# Refining a nanobody against an arachnid Ig-like domain

The target is an Ig-like domain-containing protein from Arachnida, possibly shown here as a single domain: MRMHALLVPALRLAKLDVSSAVIRGEPAWLNCSYTLEGDELYSVKWYKNNVEFYRFLPTDRPPGQKYDLQGVYVDLDQSVEGYVYLKRTDLNTEGVYRCEVSAEAPSFQTVREEKEVRVYGKSL

The starting binder is a 125-residue nanobody: DVQLVESGGGLVQPGGSLRLSCAASGRTFSTYTMGWFRQAPGKEREFVVAINRKGGTGDAVSLEGRFTISRDNAKNTVYLQINSLRPEDTAVYYCASANLSAGTYRIPEKFADYWGQGTLVTVSS

A model of the two together, with the target as the first chain:
């Protein structure tokens, strides 16, 4: 079937951001911005080097959960949806960070972006 | 932009009840998660309760269900019903809003986009 069906607004990922500088021992943040365009949010997940460390599922109670991962120290009280606050950082914080946003009805689409994060201020 | 105005505060006896209102003006009230915060004298402002766009609610665990939030989208108004009032509930109560998903029913303070000026509730005999 050709793609001449009506174009329907759907979930899109707008931006993946991180603290301007991730300084060893300092806190940092990650932000995954998205626009639902009429979709309902199913989940937002964050991965470091393909290991999930945070998810936000609106239907869960509480909706935010974290999973232990060395170098990634999530403060759930300061995190919501695609925004994640890391209460501290260390050498193990370096890596490739990926956010993954999934909608339920009507589109059921999943979008993702990733970015390399480096940690500064290491001692030699 | 959104403007929020709280009302309904006042002096009340312990064990009493009080209903606060938050009137919103602006173009997108129905798309906001709405919530109440409070600040007791000498303390940090703290989250009380929130209601999302679909009417789902979440409150601070320490409040033991004494605080009930509701919204009337036709009137652009959010209500806070406070029951079994205690002296420790004495505070300035603030209405706040954030543009969060329909599944979010807690507002971290830094994500509140708009704040009212507050209404004082005093609980004393």
């Amino acid at each position: 079937m050709r793609m001449h069906a009506l174009l329907v607004p759907a979930l899109r990922l707008a931006k993946l951001d991180v603290s301007s500088a991730v300084i060893r021992g300092e806190p940092a943040w990650l932000n995954c911005s998205y626009t639902l365009e009429g979709d309902e949010l199913y989940s937002v997940k964050w991965y470091k080097n393909n290991v999930e460390f945070y998810r936000f599922l609106p239907t869960d109670r509480p909706p935010g959960q974290k999973y232990d991962l060395q170098g990634v120290y999530v403060d759930l009280d300061q995190s919501v949806e695609g925004y994640v606050y890391l209460k501290r950082t260390d050498l193990n914080t370096e890596g490739v960070y990926r956010c993954e946003v999934s909608a339920e009805a009507p589109s059921f689409q999943t979008v993702r972006e990733e970015k390399e994060v480096r940690v500064y201020g290491k001692s030699l | 932009d959104v403007q929020l105005v709280e009302s309904g505060g006042g002096l009340v006896q312990p064990g009493g009840s009080l209903r606060l209102s938050c009137a919103a003006s602006g173009r997108t009230f129905s798309t906001y998660t709405m919530g109440w915060f409070r600040q007791a004298p000498g303390k940090e402002r703290e989250f009380v309760v929130a209601i999302n766009r679909k009417g789902g609610t979440g409150d601070a665990v320490s409040l033991e269900g004494r605080f009930t939030i509701s919204r009337d989208n036709a009137k652009n108004t959010v209500y806070l019903q406070i029951n079994s009032l205690r002296p420790e509930d004495t505070a300035v109560y603030y209405c706040a809003s954030a543009n969060l998903s329909a599944g979010t029913y807690r507002i971290p303070e830094k994500f509140a986009d708009y704040w009212g000026q507050g209404t004082l509730v005093t609980v004393s005999s």

The site centres on the target's Asp77 to Glu81 loop, with Tyr83 and a second loop carrying Arg61. The binder reaches these mainly through CDR3, while Lys54 in CDR2 forms a salt bridge with target Glu40. Numbering is sequential along each chain, not by an antibody scheme.

All structures and binding effects are model predictions, and experiments might show otherwise. Each round makes replacements in the incumbent, the best design so far. Replaced residues always belong to the binder and lie in CDR3 unless noted.

## Round 1

Lys54 to Arg in CDR2, Gly103 to Asp and Arg106 to Ser reduce predicted binding. Lys54 paired with target Glu40, while the other two only grazed the target. Arginine could preserve that pairing, but the variant has no reliable pose, so the cause is unclear. The starting design stays.

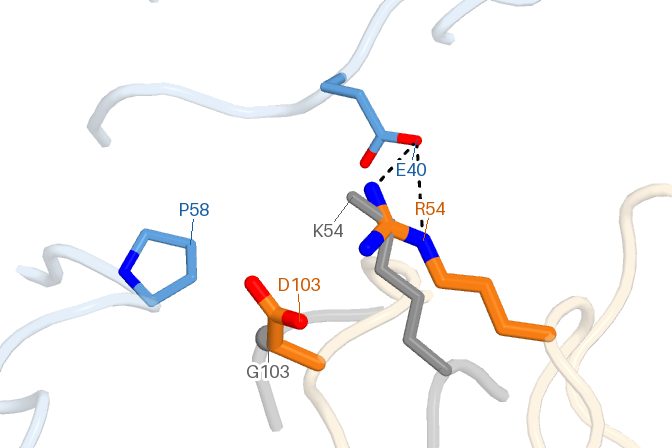
Gly103 to Asp and Lys54 to Arg near target Glu40 and Pro58, with old side chains gray, new ones orange and target residues blue. Only one of the repeated predictions is pictured each time, with dashes for its possible hydrogen bonds; the text goes by what most predictions agree on, which may be fewer bonds.

## Round 2

With Lys54 to Glu in CDR2, Gly103 to Pro and Lys110 to Arg, the design ranks worse and is dropped. Its pose is uncertain. Glu54 might repel target Glu40, and Arg110 may not reproduce the lysine's hydrogen bond to target Gln78 and packing against Tyr83.

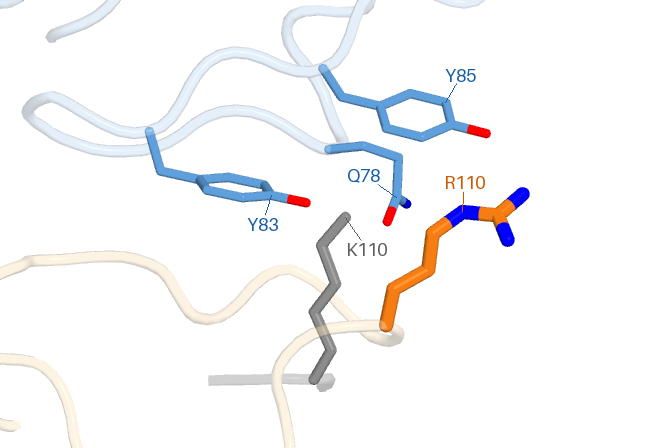
Lys110 to Arg beside target Gln78, Tyr83 and Tyr85.

## Round 3

Leu100 to Phe, Arg106 to Gln and Phe111 to Tyr underperform in silico and are discarded. Leu100 lay against target Glu81, and Phe111 against Val80 and Tyr83. Larger side chains might crowd these contacts, though no dependable pose is available to check.

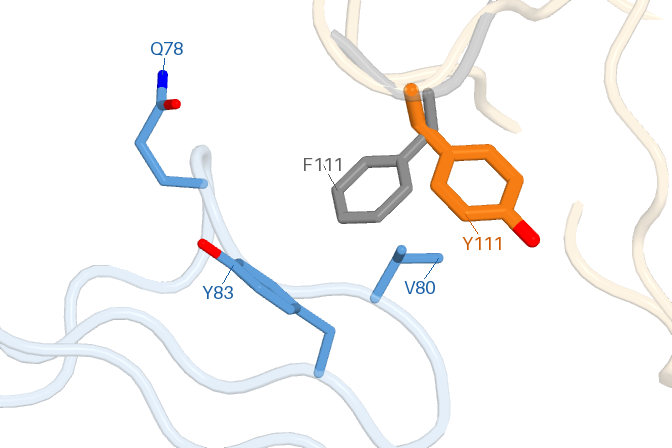
Phe111 to Tyr, overlaid on the earlier pose, with target Gln78, Val80 and Tyr83.

## Round 4

Predicted binding is weaker with Ser101 to Asn, Pro108 to Glu and Phe111 to Gly, so the incumbent stands. Ser101 hydrogen-bonded to target Glu81, and both Pro108 and Phe111 covered Val80. The variant cannot be placed with confidence, but losing two nonpolar rings plausibly strips that cover.

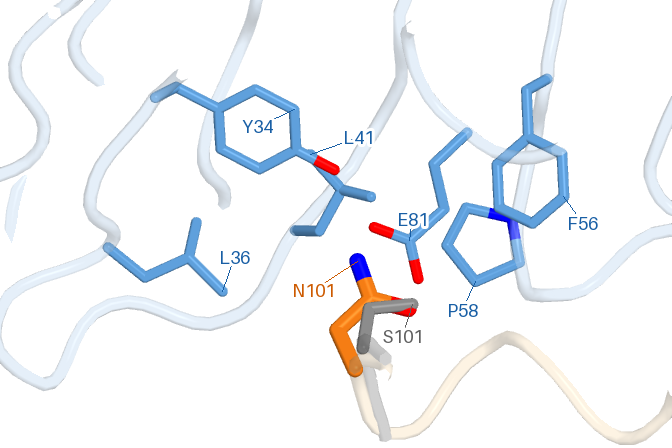
Ser101 to Asn, overlaid on the earlier pose, near target Leu41, Phe56 and Glu81.

## Round 5

Gly56 to Glu in CDR2 and Phe111 to Arg improve predicted binding, and both are carried forward. Position 56 has no persistent contact before or after. Arg111 retains the packing on target Val80 and Tyr83, as arginine's long, flat-tipped side chain can, and adds positive charge near an acidic loop. Binder Ser101 also gains packing on target Leu41, and binder Thr104 on target Phe56 and Glu81.

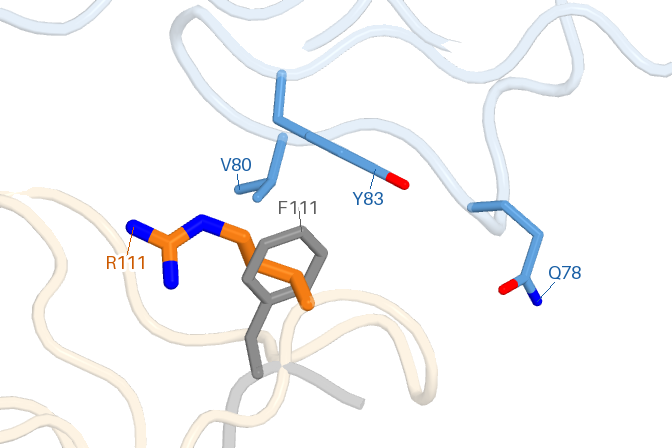
Phe111 to Arg beside target Gln78, Val80 and Tyr83.

## Round 6

Leu100 to Lys, Tyr105 to His and Arg106 to Lys make the modelled interaction much weaker and are rejected. Leu100 rested on target Val80 and Glu81, and Tyr105 packed against and hydrogen-bonded to Arg61. A charge beside Val80 may be unwelcome, but the pose is too uncertain to tell.

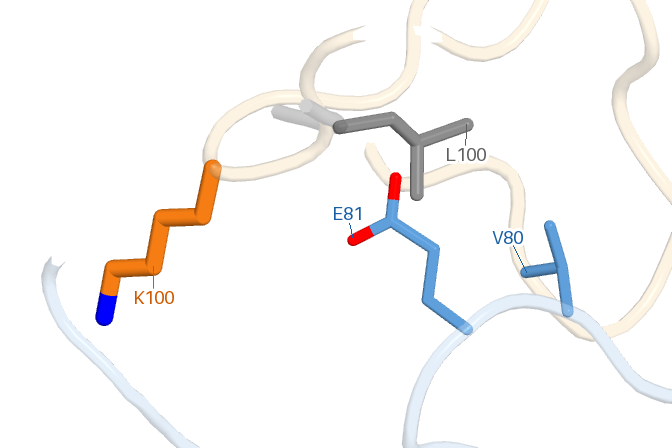
Leu100 to Lys, overlaid on the earlier pose, with target Val80 and Glu81.

## Round 7

The variant with Glu109 to Val and Arg111 to Ile ranks worse and is set aside. Position 109 loses its faint contact with target Gln78. Ile111 keeps target Tyr83 but not Val80, and packing on target Phe56, Ser79 and Tyr85 disappears elsewhere. A short, branched side chain may lack the reach needed at 111.

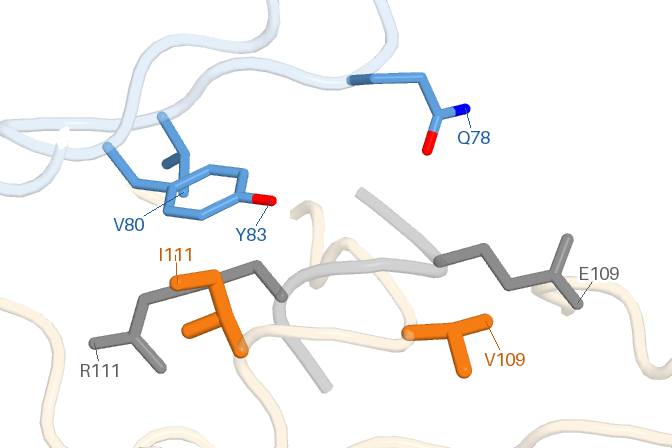
Arg111 to Ile and Glu109 to Val near target Gln78, Val80 and Tyr83.

## Round 8

Ser101 to Gly, Thr104 to Ala and Tyr105 to Asp greatly improve predicted binding, giving a new incumbent. The replaced residues actually give up contacts. Gly101 keeps only the backbone hydrogen bond to target Glu81, Ala104 merely brushes Phe56 and Val80, and Asp105 leaves Arg61 to rest on Pro63.

The pose shifts, however. Binder Glu56 now forms a salt bridge with target Arg61, and Arg106 packs against Asp77. In this design Arg106 also pairs with Asp77's charge, and Arg111, having left Val80, pairs with Glu81. Smaller side chains may let the binder settle where these charges meet, although no single replacement can be credited.

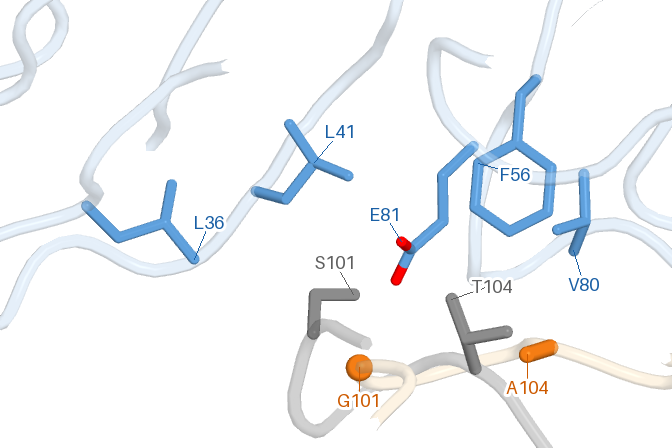
Ser101 to Gly and Thr104 to Ala near target Leu41, Phe56, Val80 and Glu81.

## Round 9

Predicted binding falls sharply with Glu56 to Gln in CDR2, Arg106 to Lys and Pro108 to Asn, and none is kept. No trustworthy pose emerges. Neutral Gln56 cannot form the salt bridge to target Arg61, lysine may fit Asp77 less well, and Asn108 replaces a ring that nestled among Gln78, Ser79, Val80 and Tyr83.

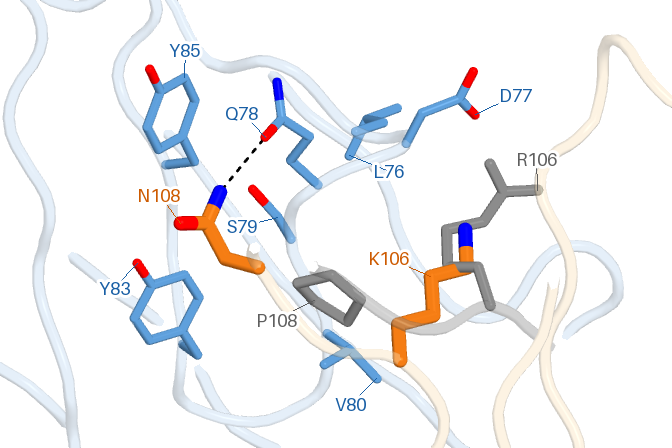
Pro108 to Asn and Arg106 to Lys along target Asp77 to Val80 and Tyr83.

## Round 10

Gly103 to Ala, Asp105 to Glu and Glu109 to Leu rank far worse, leaving the incumbent in place. The binder adopts a different pose. Ala103 presses on target Phe56 and Pro58, which glycine only skimmed, and Glu105 trades Pro63 for a marginal contact with Arg61. Leu109 preserves the backbone hydrogen bond to Gln78. Extra bulk at 103 or 105 may displace the loop.

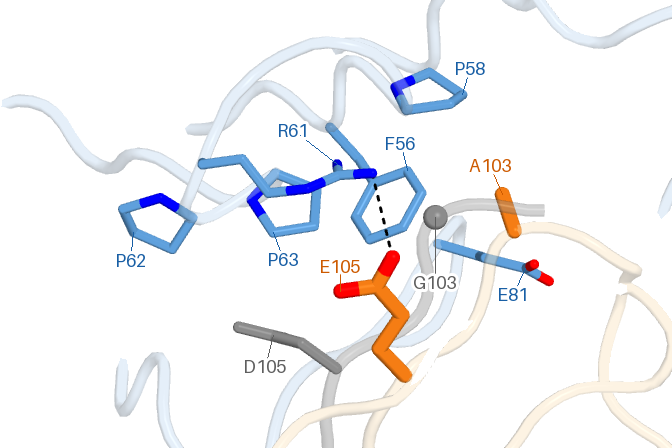
Gly103 to Ala and Asp105 to Glu near target Phe56, Pro58, Arg61 and Pro63.

## Round 11

The modelled interaction gets much weaker with Asp105 to Gly and Arg106 to Tyr, which are dropped. Gly105 loses target Pro63. Tyr106 retains Val80 and hydrogen-bonds to the Ser79 backbone, but cannot form a salt bridge with Asp77. As the pose shifts, the bridges to target Arg61 and Glu81 also break, and a regained one between binder Lys54 and target Glu40 apparently cannot compensate.

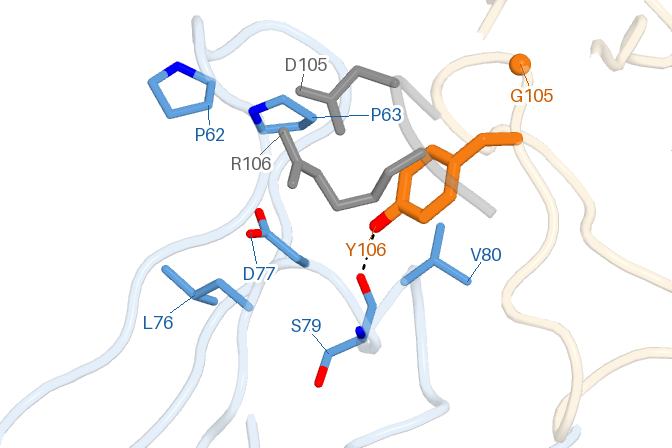
Arg106 to Tyr and Asp105 to Gly near target Pro63, Asp77, Ser79 and Val80.

## Round 12

Pro108 to Ala, Glu109 to Asn and Arg111 to Ser underperform heavily in silico and are rejected. The pose is unresolved. Alanine offers less surface to the target loop than proline, and serine probably replaces neither Arg111's salt bridge with target Glu81 nor its packing on Tyr83.

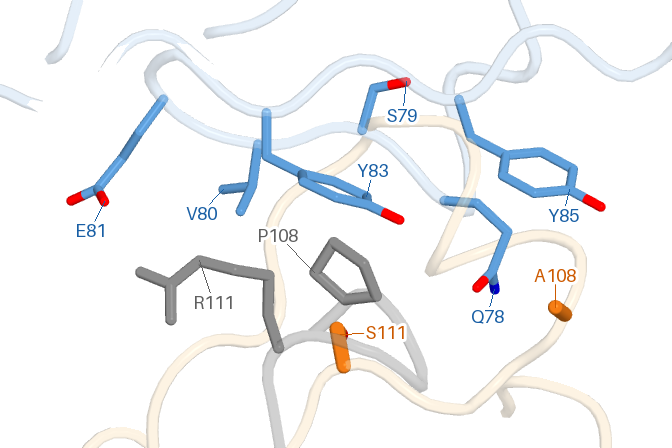
Pro108 to Ala and Arg111 to Ser, overlaid on the earlier pose, with target Gln78 to Glu81 and Tyr83.

## Round 13

With Asp105 to Trp and Arg111 to Lys, predicted binding is much weaker, so the incumbent remains. Trp105 covers target Pro62 as well as Pro63. Lys111 keeps Tyr83 but loses the bridge to Glu81, suggesting that charge alone is insufficient here. Binder Arg106 gains a hydrogen bond to the Asp77 backbone but leaves Val80, and Glu109 loses its bond to target Gln78.

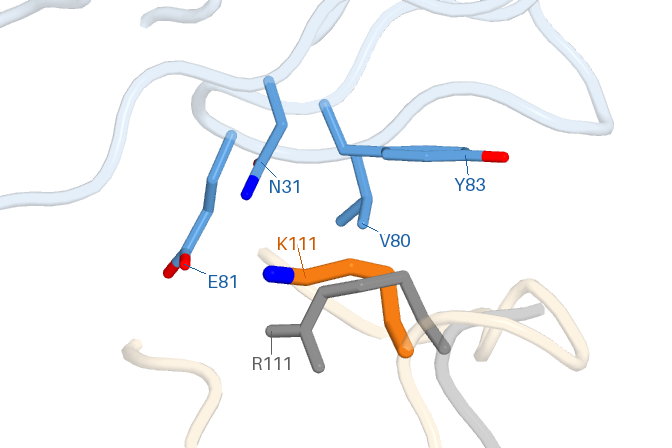
Arg111 to Lys beside target Val80, Glu81 and Tyr83.

## Round 14

Asp59 to Tyr in CDR2, Ala102 to Lys and Glu109 to Val outperform the incumbent in silico, and all are retained. Ala102 scarcely reached the target, whereas Lys102 lies along Pro58 and forms salt bridges with target Glu40 and Glu104. Position 59 still only grazes Asp77, and Val109 keeps the backbone bond to Gln78. The lysine is the likeliest contributor, though removing two negative charges near an acidic surface may also help.

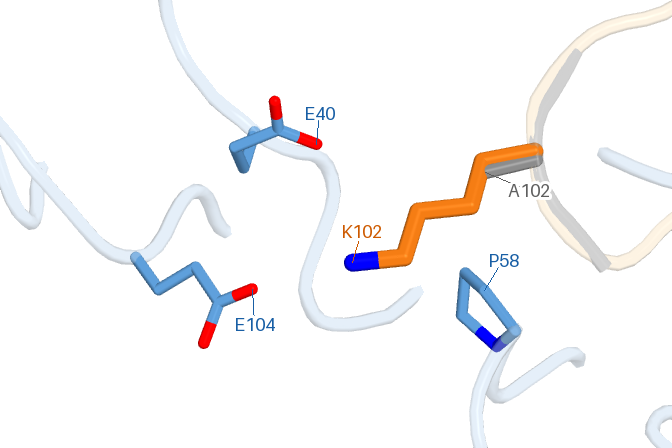
Ala102 to Lys with target Glu40, Pro58 and Glu104.

## Round 15

Gly101 to Ser, Gly103 to Asn and Asp105 to Phe greatly reduce predicted binding and are discarded. Ser101 adds a hydrogen bond to target Glu81 and Asn103 packs against Phe56 and Pro58, but Phe105 leaves Pro63. The pose shifts, separating binder Leu100 from Glu81, breaking Arg111's salt bridge and pulling Arg106 off Val80. The added local contacts seem to cost more valuable ones.

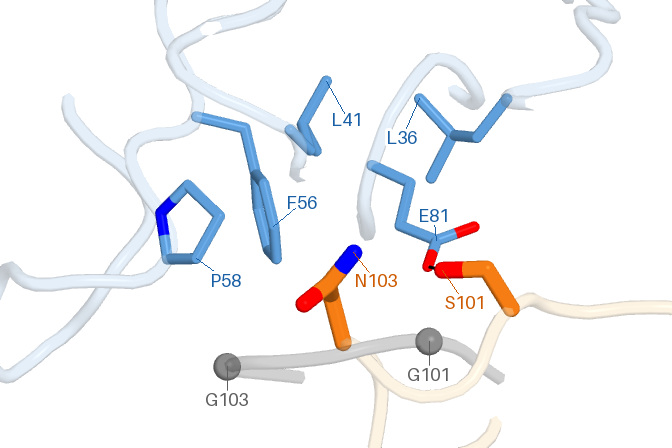
Gly103 to Asn and Gly101 to Ser near target Phe56, Pro58 and Glu81.

## Round 16

Leu100 to Val and Lys102 to His rank far worse and are not kept. The shorter Val100 holds target Val80 but loses Glu81. Histidine, usually neutral, contacts target Leu36 and the Glu81 region but forms neither of the lysine's salt bridges. Binder Arg111 also loses its bridge, and although Lys54 pairs with target Glu40 again, that appears insufficient.

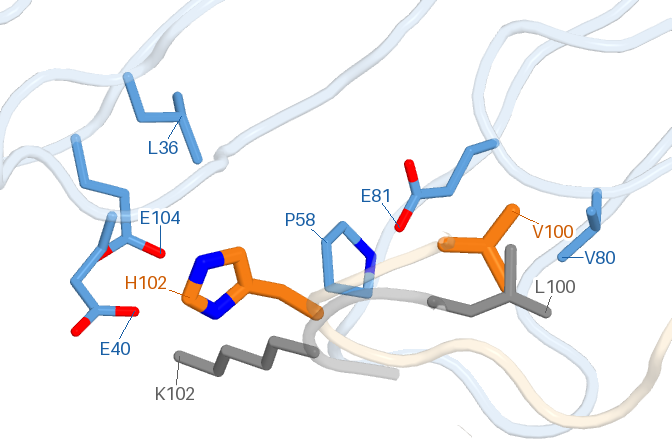
Lys102 to His and Leu100 to Val near target Leu36, Glu40, Val80, Glu81 and Glu104.

## What the target wants

The best design comes from round 14, ranks far better than the start and has a confidently predicted interface: DVQLVESGGGLVQPGGSLRLSCAASGRTFSTYTMGWFRQAPGKEREFVVAINRKGETGYAVSLEGRFTISRDNAKNTVYLQINSLRPEDTAVYYCASANLGKGADRIPVKRADYWGQGTLVTVSS

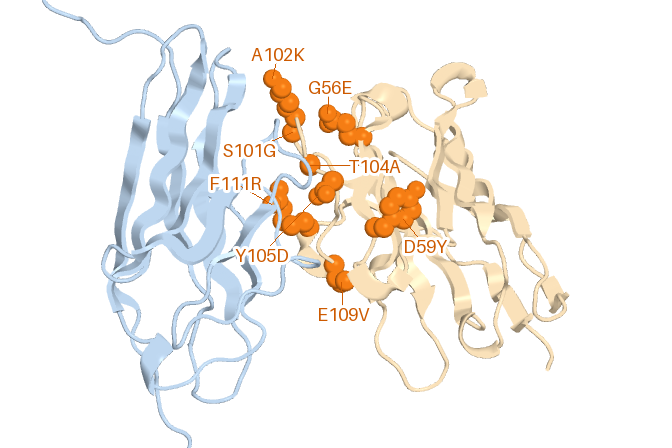
The final complex, with the target pale blue, the binder pale orange and side chains that differ from the start as orange spheres.

Because replacements always came in groups, preferences at individual positions are inferences. The predictions favor long, positive CDR3 side chains facing the target's acids: Lys102 for Glu40 and Glu104, Arg106 for Asp77, and Arg111 for Glu81. Between them, they favor nonpolar packing by Leu100 and Pro108 on target Val80, with Pro108, Lys110 and Arg111 covering target Tyr83.

Binder positions 101 and 109 hydrogen-bond through their backbones to target Glu81 and Gln78. The preferred loop is compact, with Gly101, Gly103 and Ala104, and with Asp105 against target Pro63.

The models argue against adding bulk at 103 or 105, shortening Leu100, replacing Pro108, and treating lysine as interchangeable with arginine at 106 or 111. Above all, they disfavor gaining a local contact at the expense of the pose that aligns the salt bridges.